# Designing a minibinder against a SWIM-type domain-containing protein

The target is a SWIM-type domain-containing protein from the TACK group.

Target sequence: MSILSELGLTLDEECVERLEKALEAVHEGRVKKYVFKPSGRVVWIVVGKTRDYWVIPRLYCTCNDFYINVVSRRKNVLCYHIIAQAVAEKTGKYEVFEVSDEEGVKLEEEWRRVED

Starting binder sequence: NRESPADFILRLSKGNINKILGKADEALEYLKELDISEYNAAEVSQLFGAVTHIIFKMENAQFRGKKLSKAQKELLAVLRDAADRLMEAYYAMQ

The predicted pose of the binder on its target:
Amino acid sequence: MSILSELGLTLDEECVERLEKALEAVHEGRVKKYVFKPSGRVVWIVVGKTRDYWVIPRLYCTCNDFYINVVSRRKNVLCYHIIAQAVAEKTGKYEVFEVSDEEGVKLEEEWRRVED
Amino acid sequence: NRESPADFILRLSKGNINKILGKADEALEYLKELDISEYNAAEVSQLFGAVTHIIFKMENAQFRGKKLSKAQKELLAVLRDAADRLMEAYYAMQ
């Protein structure tokens, strides 16, 4: 099953552009998996131009594209960050970081920033 | 003809932090009536996004030093429970 089918996406011009950006992000090593110890929590991050974005696989991203298009406009689309995480996980092309739960608290404050 | 819980949550997520905090009691009443089983996968995903967006706005305010009232702390806890239930439901539909 293709990655697009697994994500419930159809190939159109907008999807092609987002897929291209997602593949670029994966190629550039911008998908990161943080594993927190001792809790075992996993956080996926896609590095952006001006900040890092928190991705919950197939479900959520902190970026404005996700909020505006999926939540606000109720479109059946995904931002390139969610697609990038899915591609990276499927292909194994991501970097893994182990951090303490204590250090993670500070990281999560930055990763959870959304516009008011 | 009252607004549905889902529509209320989506609309609340669009508000700034002051609007969200000012509606804590009202939001708690709507969240009591939220029935996830009424929604399909796309709607559950949209609701998860809205709930999570509100959670993060509230948490961002706390990071900046805002102290939440008792009702606002309860709202944050209820939203977190709702987000967990929505995520669980979404993945069960996959």

Every structure and binding effect described here is computed, and none is measured.

## Binder helix 3 and the surface around target Tyr60

In the starting design, our initial reference, binder Phe48 rests against the target's Ile56, Leu59 and Tyr60. What happens on changing phenylalanine 48 to arginine?

Prediction: Affinity is much lower. Arg48 keeps Leu59 and hydrogen-bonds to the target's Arg58 backbone, but leaves Ile56 and Tyr60. The binder shifts, its Glu43 replacing Asp7 as the salt-bridge partner of target Arg74. A flexible, charged side chain probably suits this largely nonpolar patch less well than a ring.

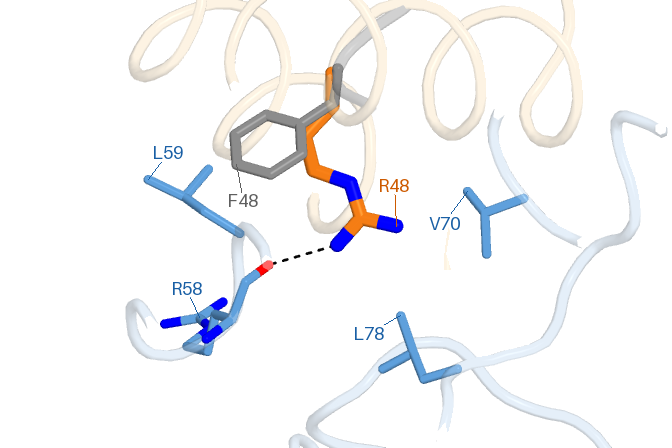
Phenylalanine 48 to arginine near target Arg58 and Leu59, with the old binder laid onto the new pose, the old side chain gray, the new one orange and target residues blue. Dashes in these pictures mark polar contacts in a single prediction; the discussion ignores those that don't recur across predictions.

Binder Gly49 only grazes the target's Tyr60, Phe66 and Val71. What does changing glycine 49 to alanine do?

Prediction: The mutation is neutral. The added methyl group meets Phe66, while hydrogen bonds elsewhere are both gained and lost. There seems to be room for it, but no net reward, and Gly49 stays.

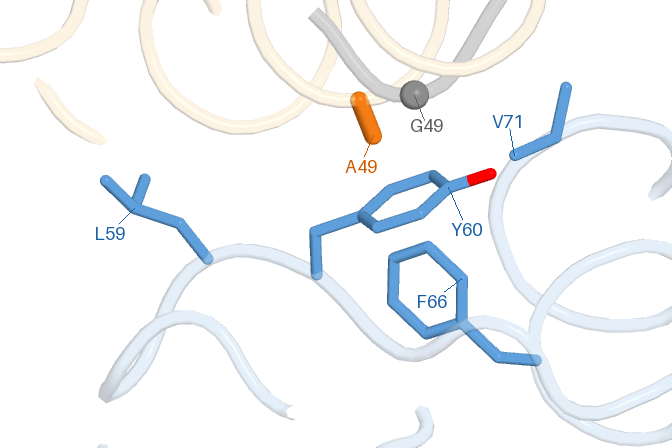
Glycine 49 to alanine, with target Leu59, Tyr60, Phe66 and Val71.

Binder Phe56 lies among the target's Tyr60, Thr62, Arg112 and Val114. How does the mutant changing phenylalanine 56 to tyrosine fare?

Prediction: It is less likely to bind. Tyr56 has the same neighbors, so the contacts do not explain the loss. Its hydroxyl may be shielded from water without finding a hydrogen-bond partner.

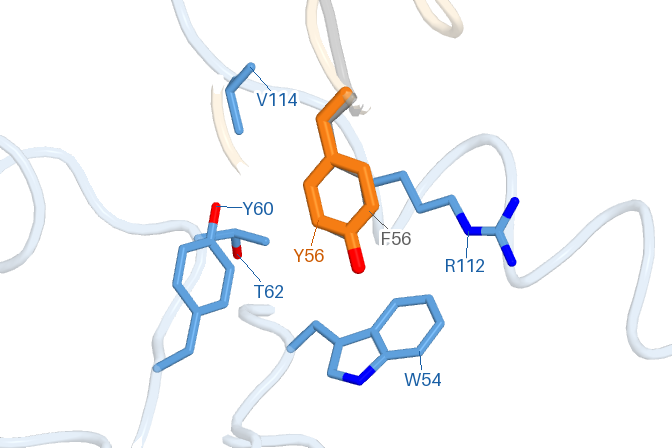
Phenylalanine 56 to tyrosine, with target Tyr60, Thr62, Arg112 and Val114.

Both binder rings flank target Tyr60, with Phe48 also touching Leu59 and Phe56 touching Val114. What follows from changing phenylalanine 48 to histidine together with phenylalanine 56 to leucine?

Prediction: Affinity is higher, and this mutant becomes the reference. His48 retains only Leu59. Leu56 keeps Tyr60, Arg112 and Val114 while trading Thr62 for the target's Trp54. A smaller, branched side chain may fit that site better, but the gain cannot be assigned to either mutation alone.

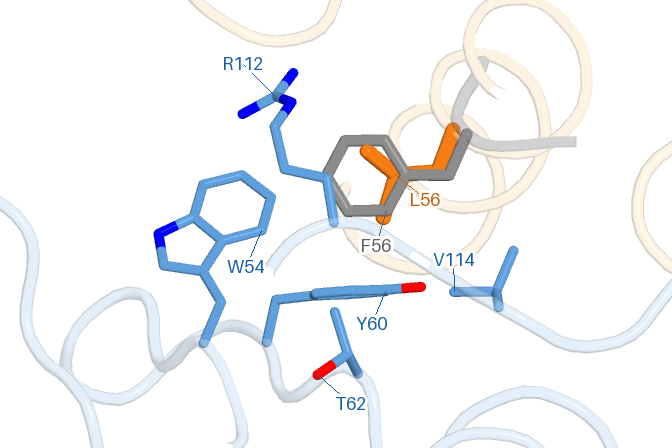
Phenylalanine 56 to leucine, with target Trp54, Tyr60, Arg112 and Val114.

Binder Leu56 now contacts the target's Trp54, Tyr60, Arg112 and Val114. What is the effect of changing leucine 56 to tyrosine?

Prediction: The mutation is strongly deleterious. Tyr56 gives up Trp54 and touches Thr62 instead. Having now lost to both phenylalanine and leucine, tyrosine appears too long or too polar for this site.

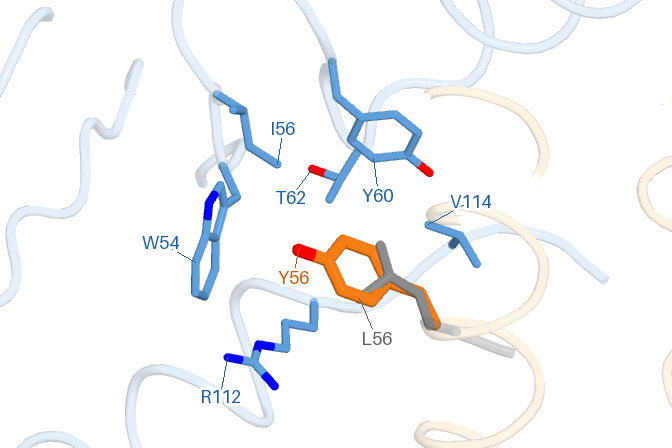
Leucine 56 to tyrosine, with target Trp54, Tyr60, Thr62, Arg112 and Val114.

## Binder helices 3 and 4 beside target Leu59

On helix 4, binder Tyr90 leans against target Leu59. What comes of changing tyrosine 90 to phenylalanine?

Prediction: Affinity is about the same. Phe90 touches both Arg58 and Leu59 of the target. The hydroxyl makes no hydrogen bond to the target in this reference, which may be why it is not missed. Tyr90 stays.

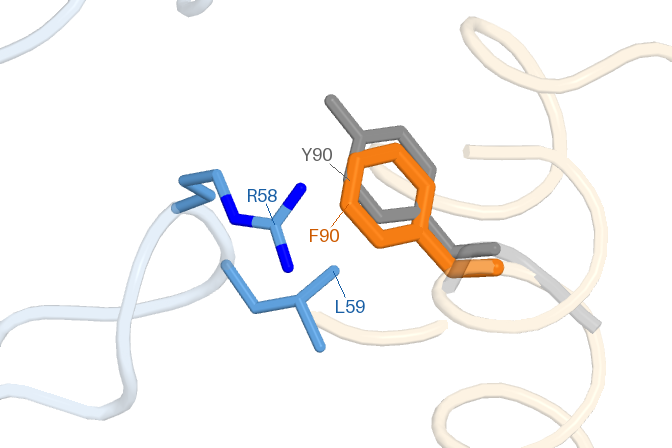
Tyrosine 90 to phenylalanine, with target Arg58 and Leu59.

Binder His48 touches target Leu59, and binder Glu59 forms a salt bridge with target Arg112. What if we change histidine 48 to tyrosine and glutamate 59 to glutamine?

Prediction: The mutant is less likely to bind. Tyr48 spreads across Ile56, Leu59 and Tyr60, whereas uncharged Gln59 only brushes Arg112. The lost charge pair is a plausible cause, although this mutant cannot separate the two effects.

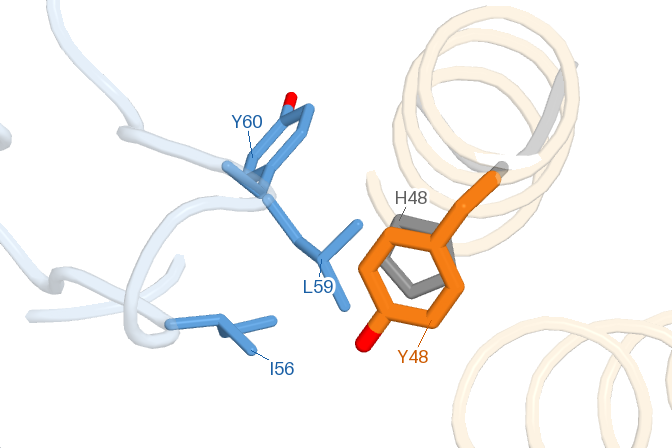
Histidine 48 to tyrosine, with target Ile56, Leu59 and Tyr60.

Binder Tyr91 hydrogen-bonds to the target's Pro57 backbone and lies against Arg58 and Leu59. How does changing tyrosine 91 to serine affect binding?

Prediction: The effect is neutral, even though Ser91 makes no lasting contact with the target. The ring apparently contributes less than its contacts suggest. The reference keeps Tyr91.

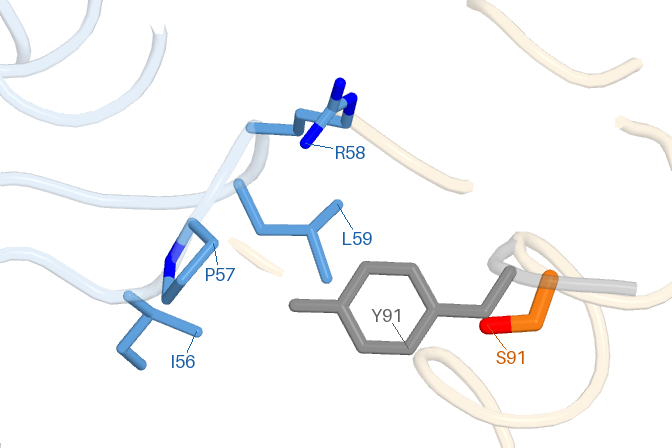
Tyrosine 91 to serine, with target Pro57, Arg58 and Leu59.

Back on helix 3, binder Ser45 makes only slight contact with the target's Arg58 and Leu59. What results from changing serine 45 to arginine?

Prediction: The mutation is beneficial and joins His48 and Leu56 in the new reference. Arg45 hydrogen-bonds to the Arg58 backbone and lies along target Leu59 and Leu78. Binder His48 also reaches target Tyr60, and binder Tyr90 regains a hydrogen bond it had at the start, to the Arg58 backbone. Arginine probably helps by covering nonpolar surface with its long stem while donating a hydrogen bond. Unlike at position 48, it displaces no ring.

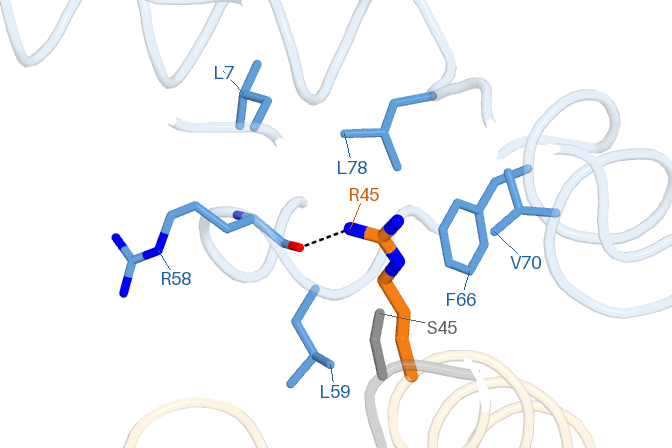
Serine 45 to arginine, with target Arg58, Leu59 and Leu78.

## Polar side chains along binder helix 3

Binder Lys57 rests against Asp116, the target's terminal residue. What happens on changing lysine 57 to asparagine?

Prediction: Affinity is lower. Asn57 loses Asp116 and merely skims target Val114, and binder Ile17 also parts from Asp116. Lysine's reach and positive charge probably suit this acidic tail better than a short, neutral amide does.

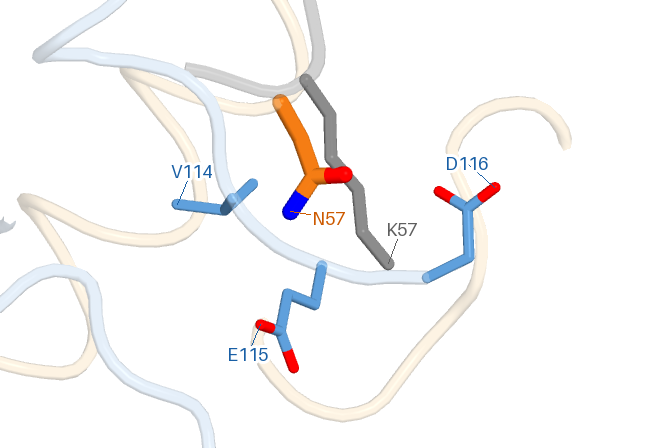
Lysine 57 to asparagine, with target Val114, Glu115 and Asp116.

Binder His48 now sits against the target's Leu59 and Tyr60. What does changing histidine 48 to tyrosine do by itself?

Prediction: Affinity is essentially unchanged, so His48 stays. Tyr48 adds contact with target Ile56, but either ring seems to serve. This points toward Gln59 as the cause of the earlier paired loss, with the caution that the reference has since acquired Arg45.

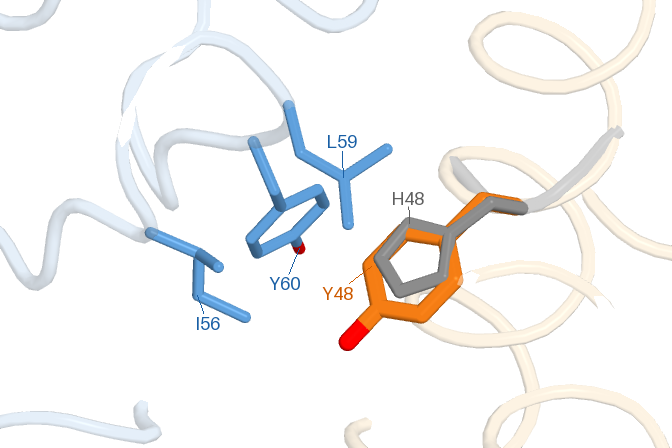
Histidine 48 to tyrosine, with target Ile56, Leu59 and Tyr60.

Binder His53 touches the target's Tyr67 and Val114. How does the mutant changing histidine 53 to glutamine compare?

Prediction: It is about as likely to bind as the reference, which keeps His53. Gln53 holds Tyr67, leaves Val114 and hydrogen-bonds to target Tyr60, while binder Ser13 loses its hold on Tyr67. The gains and losses may cancel.

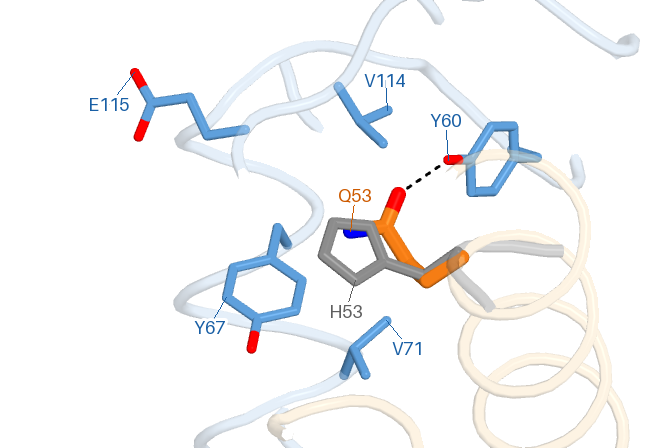
Histidine 53 to glutamine, with target Tyr60, Tyr67 and Val114.

## The target's C-terminal stretch and its Pro57–Arg58 loop

Binder Leu56 sits among the target's Trp54, Tyr60, Arg112 and Val114, while binder Tyr91 meets Arg58 and hydrogen-bonds to the Pro57 backbone. What follows from changing leucine 56 to phenylalanine and tyrosine 91 to isoleucine?

Prediction: The pair is deleterious. Phe56 keeps all of leucine's neighbors and adds Thr62, while Ile91 falls out of contact. Binder Asn60 and Tyr90 lose hydrogen bonds to the target backbone, though others form elsewhere. Since serine was tolerated at 91, extra bulk at 56 is the likelier cause, but neither mutation is isolated here.

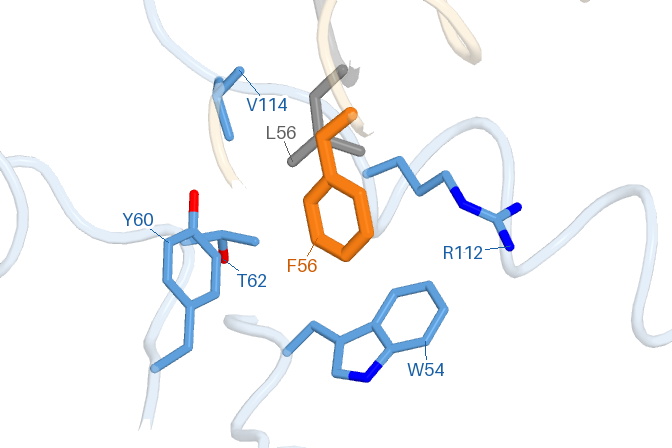
Leucine 56 to phenylalanine, with target Trp54, Tyr60, Thr62, Arg112 and Val114.

Binder Phe63 lies against target Glu109. What is the effect of changing phenylalanine 63 to tyrosine?

Prediction: Affinity holds steady, and Phe63 stays. Tyr63 makes the same contact without adding a hydrogen bond to the target, so its hydroxyl may simply face water.

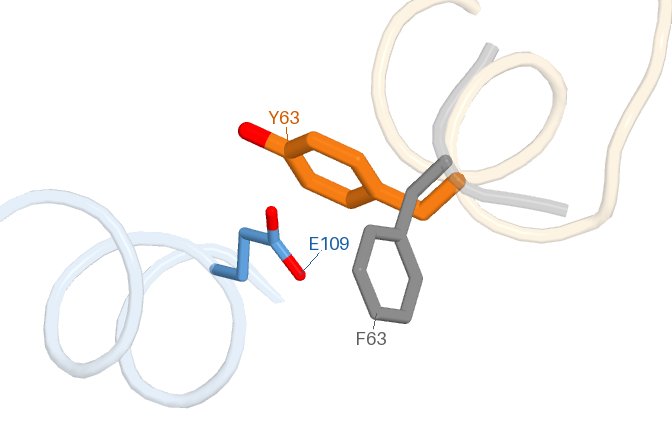
Phenylalanine 63 to tyrosine, with target Glu109.

Binder Tyr91 still touches target Arg58 and hydrogen-bonds to the Pro57 backbone. What comes of changing tyrosine 91 to phenylalanine?

Prediction: The mutation is neutral and is not kept. Phe91 cannot make the hydrogen bond and settles against target Leu59 instead. As with serine, that bond appears dispensable.

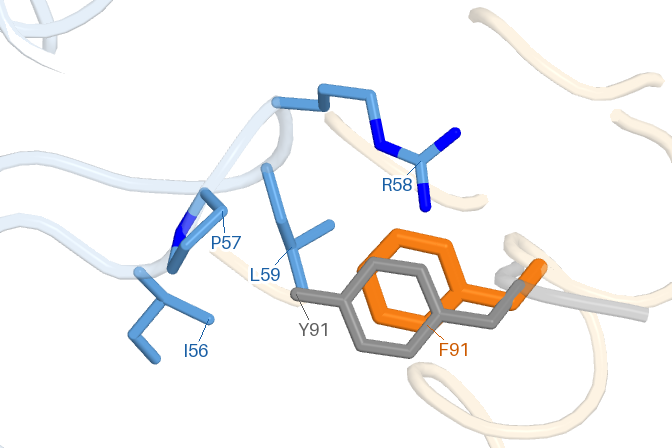
Tyrosine 91 to phenylalanine, with target Pro57, Arg58 and Leu59.

Target Glu109 is the only partner of binder Phe63. What if we change phenylalanine 63 to alanine?

Prediction: There is no appreciable change in affinity, although Ala63 no longer reaches the target. A ring beside a charged glutamate probably offers little to begin with. The reference is unchanged.

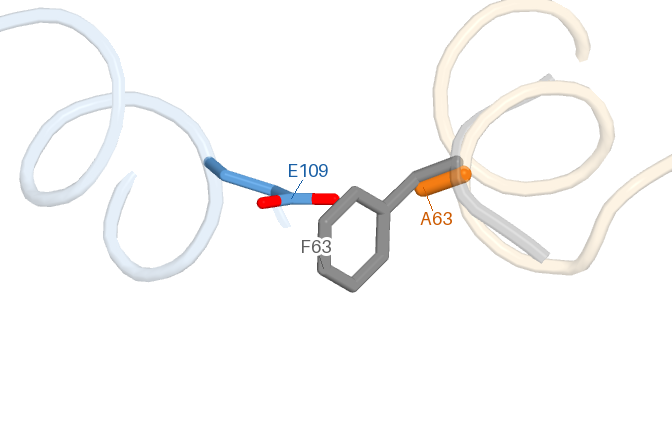
Phenylalanine 63 to alanine, with target Glu109.

Binder Lys57 contacts target Asp116, while binder Tyr90 lies against Arg58 and Leu59 and hydrogen-bonds to the Arg58 backbone. What results from changing lysine 57 to phenylalanine and tyrosine 90 to isoleucine?

Prediction: The mutant is far less likely to bind. The model cannot place it reliably on the target, so there are no new contacts to interpret. Losing the positive charge at 57 would fit the asparagine result, but losing the ring at 90 could also contribute.

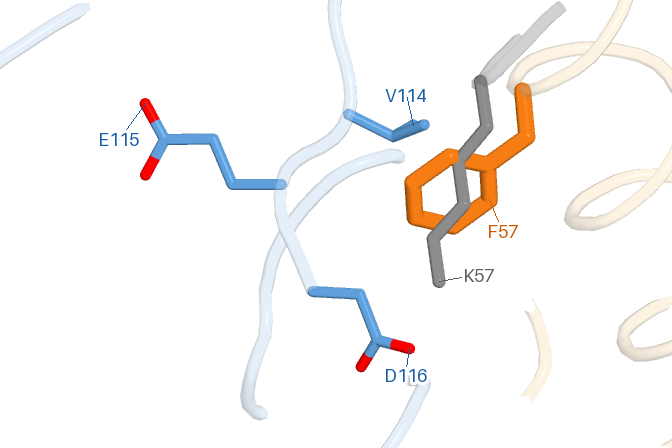
Lysine 57 to phenylalanine, with target Val114, Glu115 and Asp116.

## The whole interface

The best design changes serine 45 to arginine, phenylalanine 48 to histidine and phenylalanine 56 to leucine. Its predicted affinity is much higher than that of the starting design, and its interface is modelled with confidence.

Final binder sequence: NRESPADFILRLSKGNINKILGKADEALEYLKELDISEYNAAEVRQLHGAVTHIILKMENAQFRGKKLSKAQKELLAVLRDAADRLMEAYYAMQ

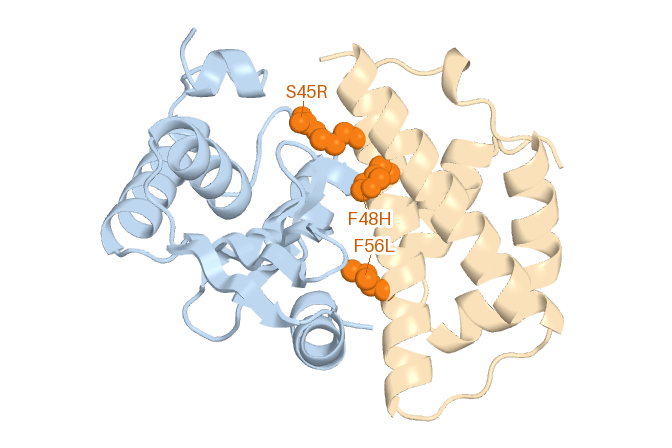
The final complex, with the target pale blue, the binder pale orange and the side chains that differ from the start as orange spheres.

The predictions favor a binder whose helix 3 carries the interface. They favor arginine at 45, reaching the target's Arg58 backbone, Leu59 and Leu78, and a ring such as histidine or tyrosine at 48, against Leu59 and Tyr60. At 56 they favor a compact nonpolar side chain, leucine, between target Trp54, Tyr60, Arg112 and Val114. They also support keeping lysine at 57 beside target Asp116 and, less directly, glutamate at 59 opposite target Arg112.

Binder Asp7, Ser13, Lys14, Ile17, Thr52 and Asn60 also contact the target, but were never mutated, so their needs are unknown. Binder positions 49, 53, 63 and 91 tolerate the single mutations tried, and 90 accepts either tyrosine or phenylalanine. The predictions argue against arginine at 48, tyrosine at 56, asparagine at 57, and the combination of phenylalanine at 57 with isoleucine at 90.